User: What is the target, and what do we start from?

Expert: The target is uL22, a protein of the large ribosomal subunit, from Bdellovibrio bacteriovorus. The design is a 94-residue minibinder.

User: These are the sequences.

Target: MEVKASLKYARVGAQKARLVADLVRGKDVNEAVKTLTFLNKKTAGMVKKLIESAVANAEYKKVMDVDSLYVKAIWVDQGPVLKRFRPRAQGRAFGVRKKTSHINVVLEEK

Starting binder: HPSPREKRLARRYTRRAKRYIVRLKKLIDRLEEAADDMSERKLRRIARYAKRLVRFGVKLKELIDDPPEDVKLVKRKSRAIVRLIDIIADALDN

The two are predicted to dock like this:
């Protein structure tokens, strides 16, 4: 039995998110949360909240043993690149690229 | 009960372990900043070592926060961290 959660349009580049996702793939939820808390970084915080959301989905179903959940799958899709312009003193504007990503998690009972 | 010598060794290993945790976190920062310049294959290879490094860092942090009677555990985890830091740093440079 599986539960899923997604974070769409995360303000993080896909490769940064993939590094963090790789650190927790296959871990049980308690170990994954401990790992992400240890890192204490913005991207790790996003992934931690995502996993906690998936655990809440499992708790809502009331048929899953949430203490046995593990990260069966976690993957990152590239999101759109948001473009913003920043004025400069030389009278020239330049684009600022803001990378986004979509982070997806599947938890399963062991 | 630990002897005065064992207490001095425990303090020494704890100070070293704290420094290695700082180095570990700095290395993870470097990996995050370098991630966009890596191929997905290189990132996945490095991430396997980083996963083990962070796991040992979590365990080492726990040992520092609630020290065991057996200080050799602190030393052993510190050495594992050092080995993984070296592997990752070399992979980043090549």
């Amino acid at each position: 039995m599986e539960v899923k959660a997604s974070l769409k349009y995360a303000r993080v580049g896909a490769q940064k998110a993939r590094l963090v996702a790789d650190l927790v793939r296959g871990k049980d939820v308690n170990e994954a949360v401990k790992t992400l808390t240890f890192l204490n970084k913005k991207t790790a915080g996003m992934v931690k909240k995502l996993i906690e959301s998936a655990v809440a989905n499992a708790e809502y179903k009331k048929v899953m043993d949430v203490d046995s959940l593990y990260v069966k799958a976690i993957w990152v899709d590239q999101g759109p690149v948001l473009k913003r312009f920043r004025p400069r003193a030389q009278g020239r504007a330049f684009g600022v690229r803001k990378k986004t990503s979509h982070i997806n998690v599947v938890l399963e009972e062991k | 009960h630990p002897s005065p010598r064992e207490k001095r060794l425990a303090r020494r290993y704890t100070r070293r372990a704290k420094r290695y945790i700082v180095r570990l976190k700095k290395l993870i920062d470097r990996l995050e900043e370098a991630a966009d310049d890596m191929s997905e294959r290189k990132l996945r290879r490095i991430a396997r070592y980083a996963k083990r490094l962070v796991r040992f860092g979590v365990k080492l942090k726990e040992l520092i926060d609630d020290p065991p009677e057996d200080v050799k555990l602190v030393k052993r985890k510190s050495r594992a961290i050092v080995r993984l830091i070296d592997i990752i740093a070399d992979a980043l440079d090549n």

What is the site like?

Expert: It is mostly helical. Target Leu19, Leu23, Phe38 and Leu39 offer a hydrophobic surface, flanked by Gln15, Asp22 and many basic residues, including Lys16, Arg18, Lys27, Lys34, Lys41 and Lys99. The binder meets it with its first two helices and the loop between them. All structures and outcomes here are computed, and none is measured.

User: Each trial mutates the best design so far, the parent. How does E32M/A50R do?

Expert: Predicted affinity falls sharply. In helix 1, binder Glu32 rests against target Lys41, whereas methionine only grazes Lys16, Leu19 and Val20. In helix 2, Arg50 reaches target Leu19 and hydrogen-bonds to its backbone, but binder Ile21 and Leu24 lose contact with target Phe38. Neither mutation can be blamed alone.

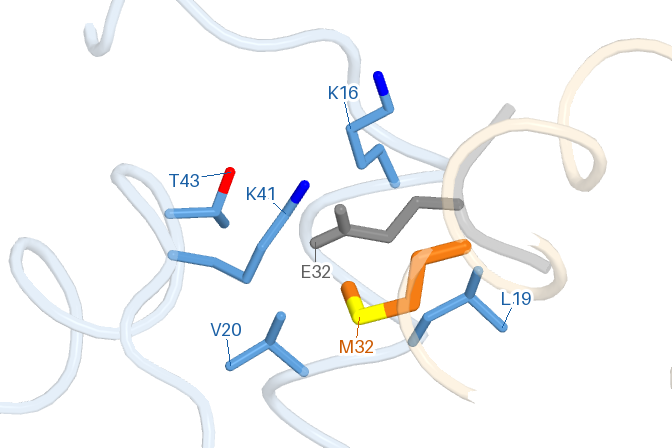
E32M, with the old side chain in gray, the new one in orange, and target Lys16, Leu19, Val20, Lys41 and Thr43 in blue. Dashes in these pictures mark polar contacts in a single prediction; the text follows the consensus of the predictions, so the two can differ.

User: What about A50Y?

Expert: It ranks level with the parent. Alanine only brushes target Leu23, while tyrosine lies against both Leu19 and Leu23. That gain may be offset by losses elsewhere, including the salt bridge from binder Asp36 to target Lys99. The parent stays.

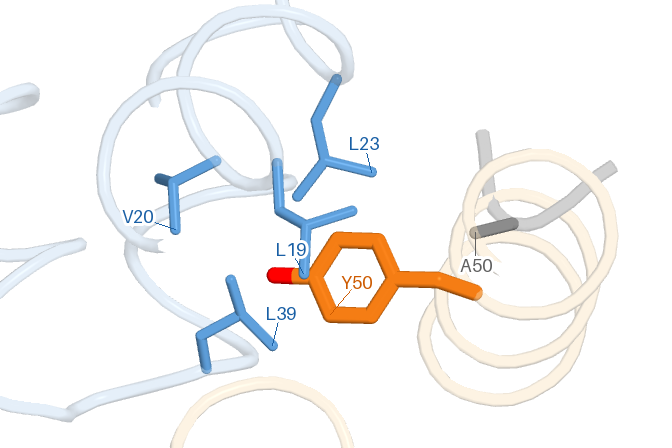
A50Y with target Leu19, Val20, Leu23 and Leu39.

User: And L31I/L43R?

Expert: Predicted affinity holds steady, so neither is kept. Ile31 in helix 1 meets target Leu19 more fully than leucine does. In helix 2, Arg43 trades leucine's contacts with target Gln15 and Leu19 for contact with Arg18 and a salt bridge to Asp22. Binder Glu40 loses its own bridge to Arg18, so the gains and losses may cancel.

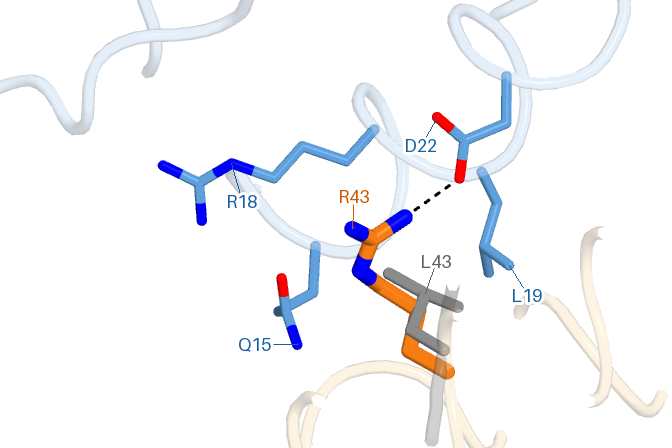
L43R with target Gln15, Arg18, Leu19 and Asp22.

User: What happens with I21A/S39E?

Expert: The pair ranks far lower, with no reliable pose. In the parent, binder Ile21 leans on target Phe38, and Ser39 in the loop just skims Gln15. Alanine would offer the ring less surface, but the loop mutation could equally be responsible.

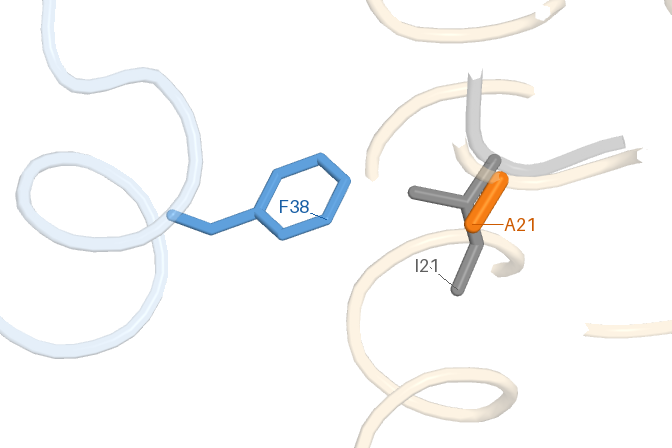
I21A with target Phe38.

User: How does K25V/L43W compare?

Expert: It underperforms badly in silico. Binder Lys25 in helix 1 lies along target Phe38 and hydrogen-bonds to its backbone. Valine can form no such bond and only just reaches Lys41. Trp43 keeps leucine's contacts with target Gln15 and Leu19, but its binder neighbors Glu40 and Ala47 lose Arg18 and Asp22, perhaps displaced by its bulk. Either mutation could contribute.

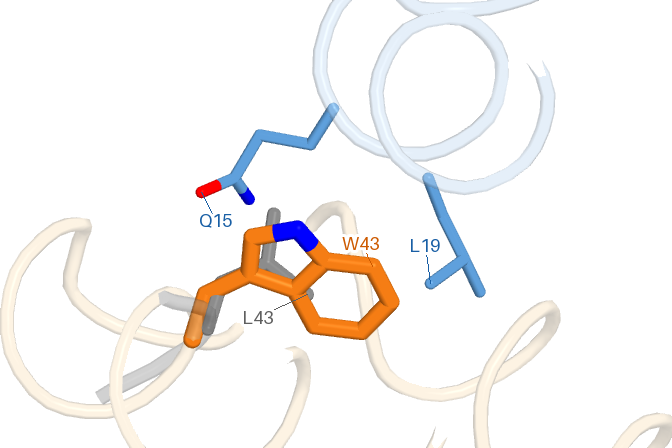
L43W with target Gln15 and Leu19, the old binder laid onto the new pose.

User: What does A35P/E40F do?

Expert: It is predicted to diminish binding greatly, and the binder cannot be placed with confidence. Binder Ala35 normally sits against target Gln15, and Glu40 pairs with Arg18. Proline may distort the end of helix 1, and phenylalanine cannot form that salt bridge, but their effects are not separated here.

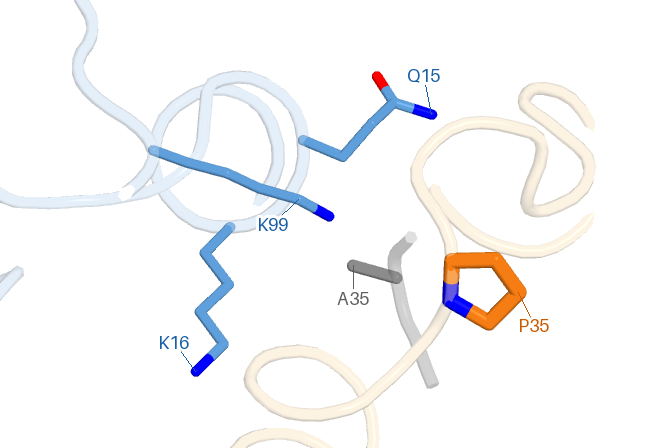
A35P with target Gln15, Lys16 and Lys99, the variant laid onto the parent's pose.

User: And S39I?

Expert: Predicted affinity falls steeply, and no dependable pose emerges. Binder Ser39 hardly meets target Gln15, so the contacts do not explain this. A branched, hydrophobic side chain may suit the turn into helix 2 poorly.

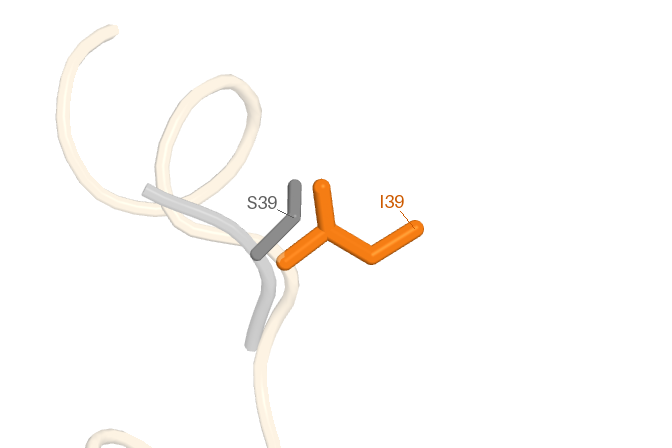
S39I laid onto the parent's pose, with no target residue near enough to draw.

User: How about V54I?

Expert: It ranks much lower. Binder Val54 in helix 2 nestles against target Phe38 and Leu39. Isoleucine keeps both and adds Leu23, yet binder Ala35, Glu40 and Ala47 lose their contacts with Gln15, Arg18 and Asp22. One extra carbon in a snug spot may be enough to shift the whole binder.

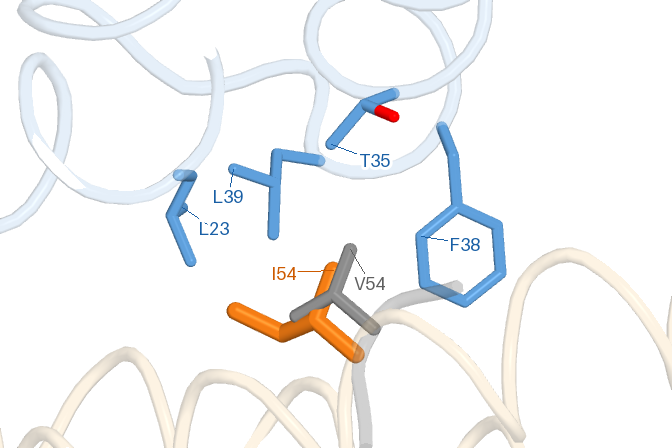
V54I with target Leu23, Thr35, Phe38 and Leu39.

User: What comes of I28P/G57R?

Expert: It underperforms heavily in silico, with no trustworthy pose. Binder Ile28 covers target Leu39, and Gly57 lies just within reach of Phe38. Proline probably disrupts helix 1, and arginine may crowd the ring, though neither is tried alone.

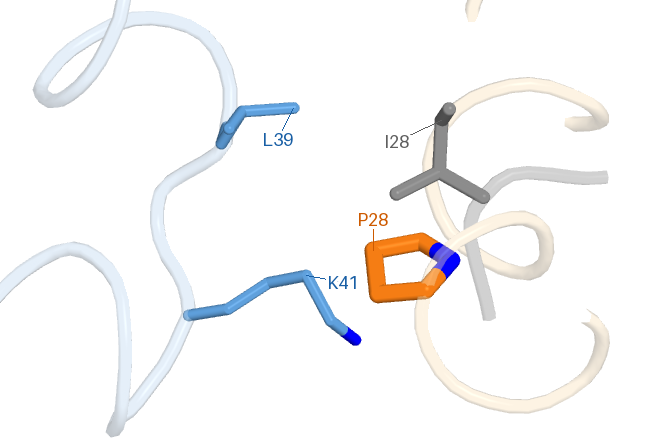
I28P with target Leu39 and Lys41, the variant laid onto the parent's pose.

User: And E62Y?

Expert: Predicted affinity is essentially unchanged. Binder Glu62 in helix 2 forms a salt bridge with target Lys34, and tyrosine rests against that lysine instead. A ring along the lysine's carbon chain seems a fair substitute for the charge pair. The parent stays.

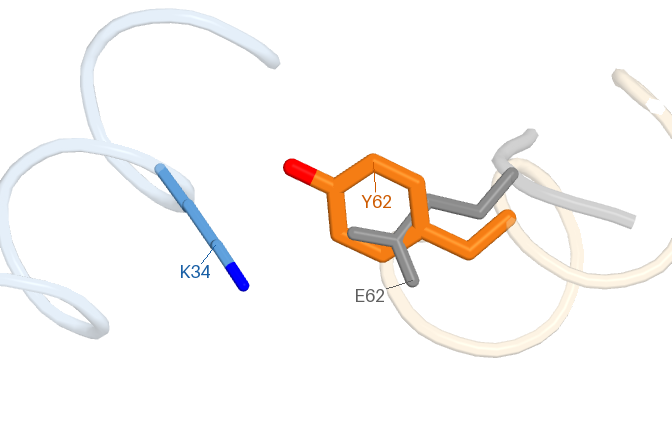
E62Y with target Lys34.

User: What about E32P?

Expert: It is predicted to diminish binding severely. Binder Glu32 lies against target Lys41, but with proline there is no credible pose to examine. Proline lacks the backbone hydrogen that a helix uses for bonding, so it may deform helix 1 as well as removing an acid from a basic patch.

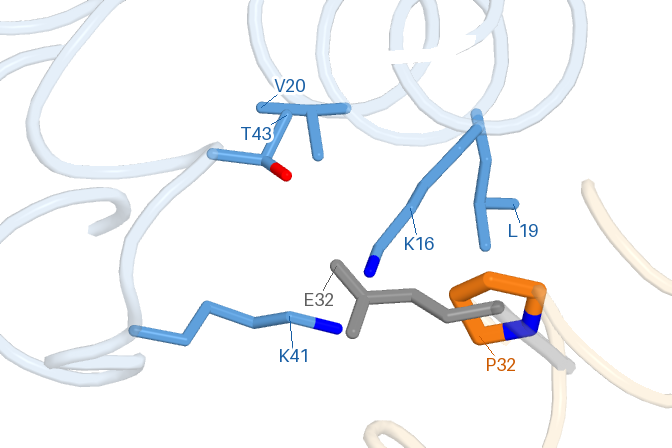
E32P with target Lys16, Leu19, Val20, Lys41 and Thr43.

User: How does K51R fare?

Expert: Predicted affinity rises, and this becomes the parent. Binder Lys51 in helix 2 touches target Leu23 and Lys27 and hydrogen-bonds to the backbone of Arg25. Arginine keeps the Leu23 contact and bonds to the backbones of both Asp22 and Arg25, while binder Val54 gains Leu23. Arginine's forked tip has several hydrogen-bond donors, which probably lets it hold two carbonyls at once.

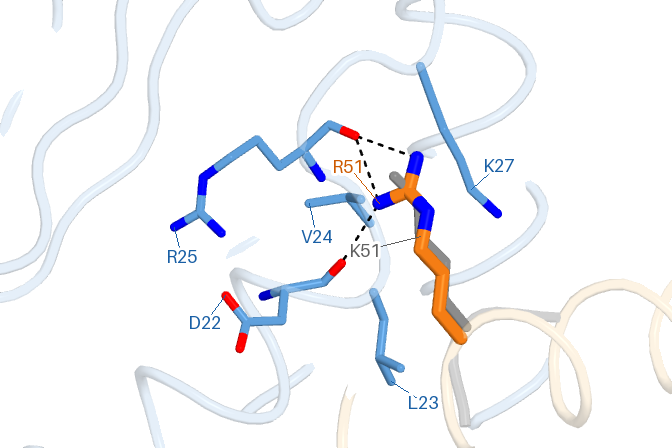
K51R with target Asp22, Leu23, Val24, Arg25 and Lys27.

User: What does R55E do on that parent?

Expert: It ranks about the same and is not kept. Binder Arg55 in helix 2 only grazes target Lys27, whereas glutamate forms a salt bridge with it. The charges match better, but an exposed pair competes with water and may be worth little alone.

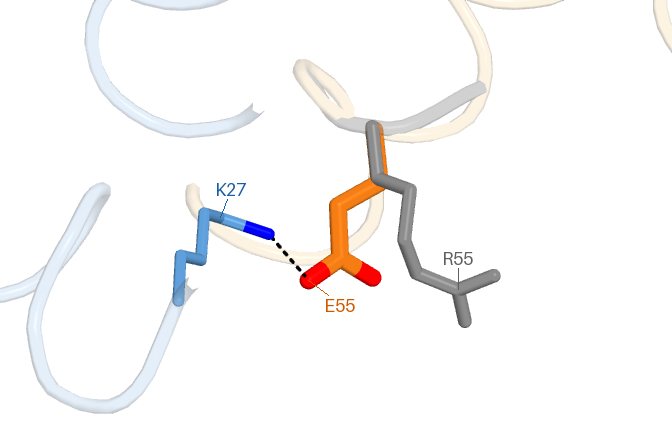
R55E with target Lys27.

User: And E40R?

Expert: It performs on a par with the parent in silico. In this parent, binder Glu40 makes only glancing contact with target Gln15 and Arg18. Arginine lies against Arg18, bringing like charges together, and the added contact may balance the repulsion. Glu40 stays.

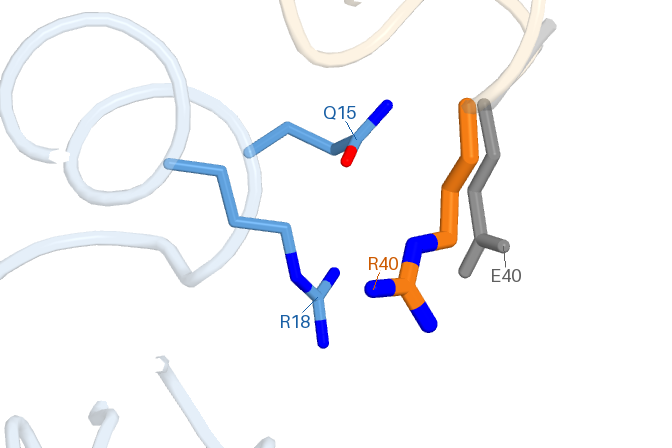
E40R with target Gln15 and Arg18.

User: What about E40A?

Expert: Predicted affinity barely moves, so the parent stands. Alanine gives up the light contact with target Arg18 and only skims Gln15. With acidic, basic and small side chains all ranking alike, binder position 40 appears to contribute little.

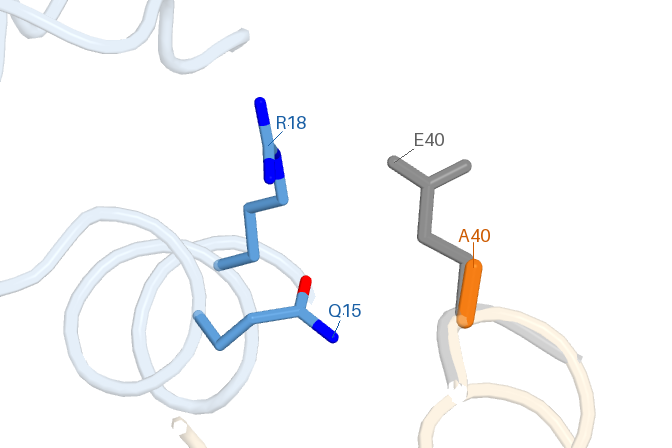
E40A with target Gln15 and Arg18.

User: How does K25D/R55E do?

Expert: It outperforms the parent in silico, and both mutations are carried forward. Asp25 gives up lysine's contact and hydrogen bond with target Phe38 for a salt bridge to Lys41, which binder Glu32 also gains as a contact. Glu55 lies against target Lys27 and pairs with its charge. Swapping two bases for acids plausibly suits this positive surface. Since R55E alone is neutral, K25D seems to matter, but it may need its partner.

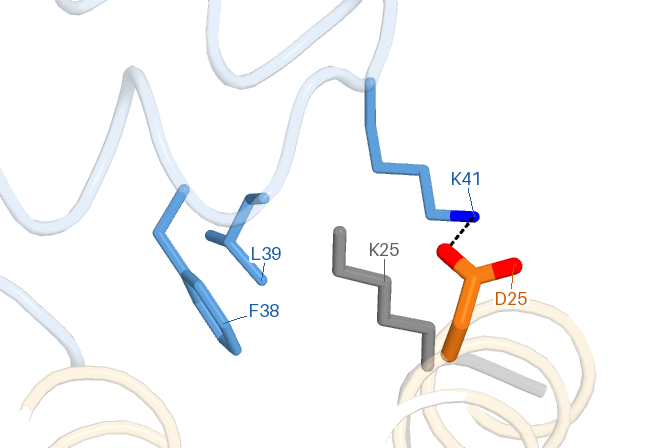
K25D with target Phe38, Leu39 and Lys41.

User: What happens with D25P/L43P?

Expert: It ranks far lower and yields no convincing pose. The mutations remove binder Asp25's bridge to target Lys41 and the leucine that covers Gln15 and Leu19. They also put a proline in each contacting helix, which probably disturbs their shape.

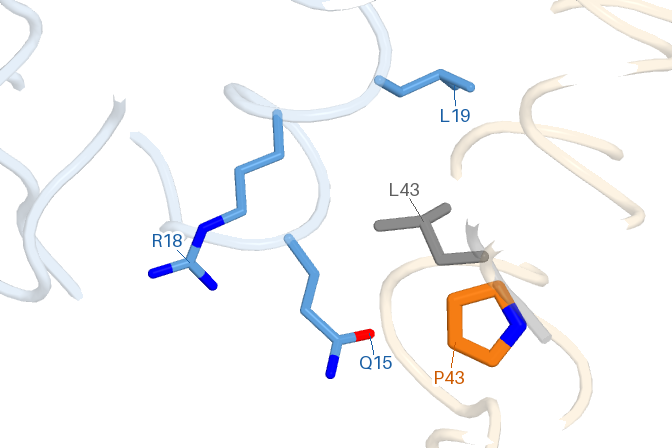
L43P with target Gln15, Arg18 and Leu19.

User: And D25Y/A35D?

Expert: Predicted affinity falls. Tyr25 lies against target Phe38 and hydrogen-bonds to its backbone, but forfeits the bridge to Lys41. Asp35 scarcely reaches target Gln15, where alanine fits against both Gln15 and Lys16. Binder Glu32 gains hydrogen bonds to target Lys16 and Thr43, while Ile21 loses Phe38 and Asp36 loses Lys99. The cost could come from either mutation.

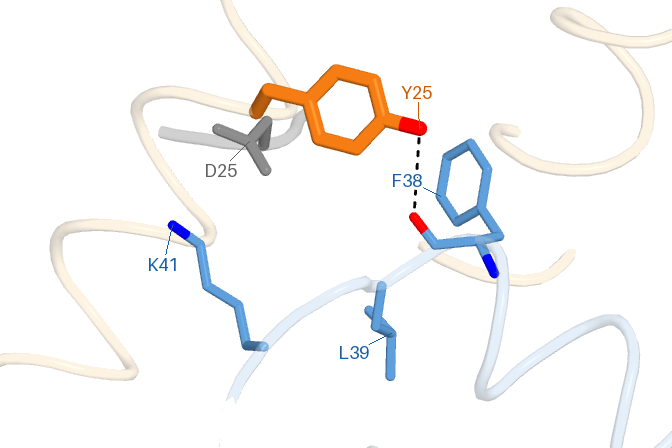
D25Y with target Phe38, Leu39 and Lys41.

User: What about S39Q?

Expert: It ranks alongside the parent, which is retained. Like serine, glutamine only brushes target Gln15. Binder Asp25 gains a backbone hydrogen bond to target Lys41, while the salt bridges to Lys99 and Arg18 drop out. The binder's loop seems to accept this flexible polar residue more readily than isoleucine, although the two are tried on different parents.

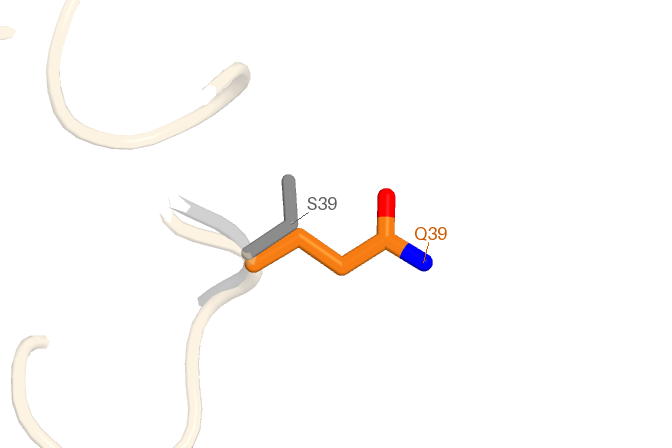
S39Q, with no target residue near enough to draw.

User: Which design is best overall?

Expert: The one carrying K25D/K51R/R55E, which ranks higher than the start and has a confidently predicted interface.

Its sequence is: HPSPREKRLARRYTRRAKRYIVRLDKLIDRLEEAADDMSERKLRRIARYARRLVEFGVKLKELIDDPPEDVKLVKRKSRAIVRLIDIIADALDN

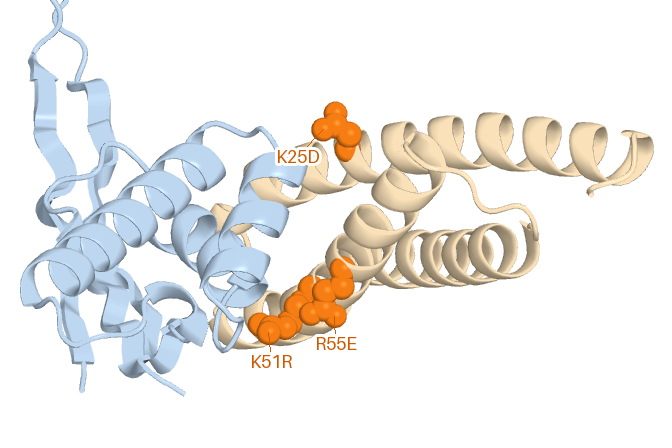
The final complex, with the target in pale blue, the binder in pale orange and the side chains that differ from the start as orange spheres.

User: So what does this target want from a binder?

Expert: The predictions favor a closely fitted hydrophobic center. Binder Ile21, Leu24, Ile28, Val54 and Val58 cover target Phe38 and Leu39, while Leu43 and the small Ala35 meet the region around Gln15. Size matters at binder position 54, where valine ranks far above isoleucine.

Around that center, they favor arginine at binder position 51, bonding to the backbones of target Asp22 and Arg25, and acids facing the target's lysines. Binder Asp25, Asp29 and Glu32 gather at Lys41, and Glu55 pairs with Lys27, with the predicted gain seen when Asp25 and Glu55 arrive together. Binder positions 40, 50 and 62 are more forgiving, tolerating alanine or arginine at 40 and tyrosine at the other two.

The predictions argue against proline in the contacting helices and isoleucine at binder loop position 39. They also give no reason to chase an added contact that costs others across the interface.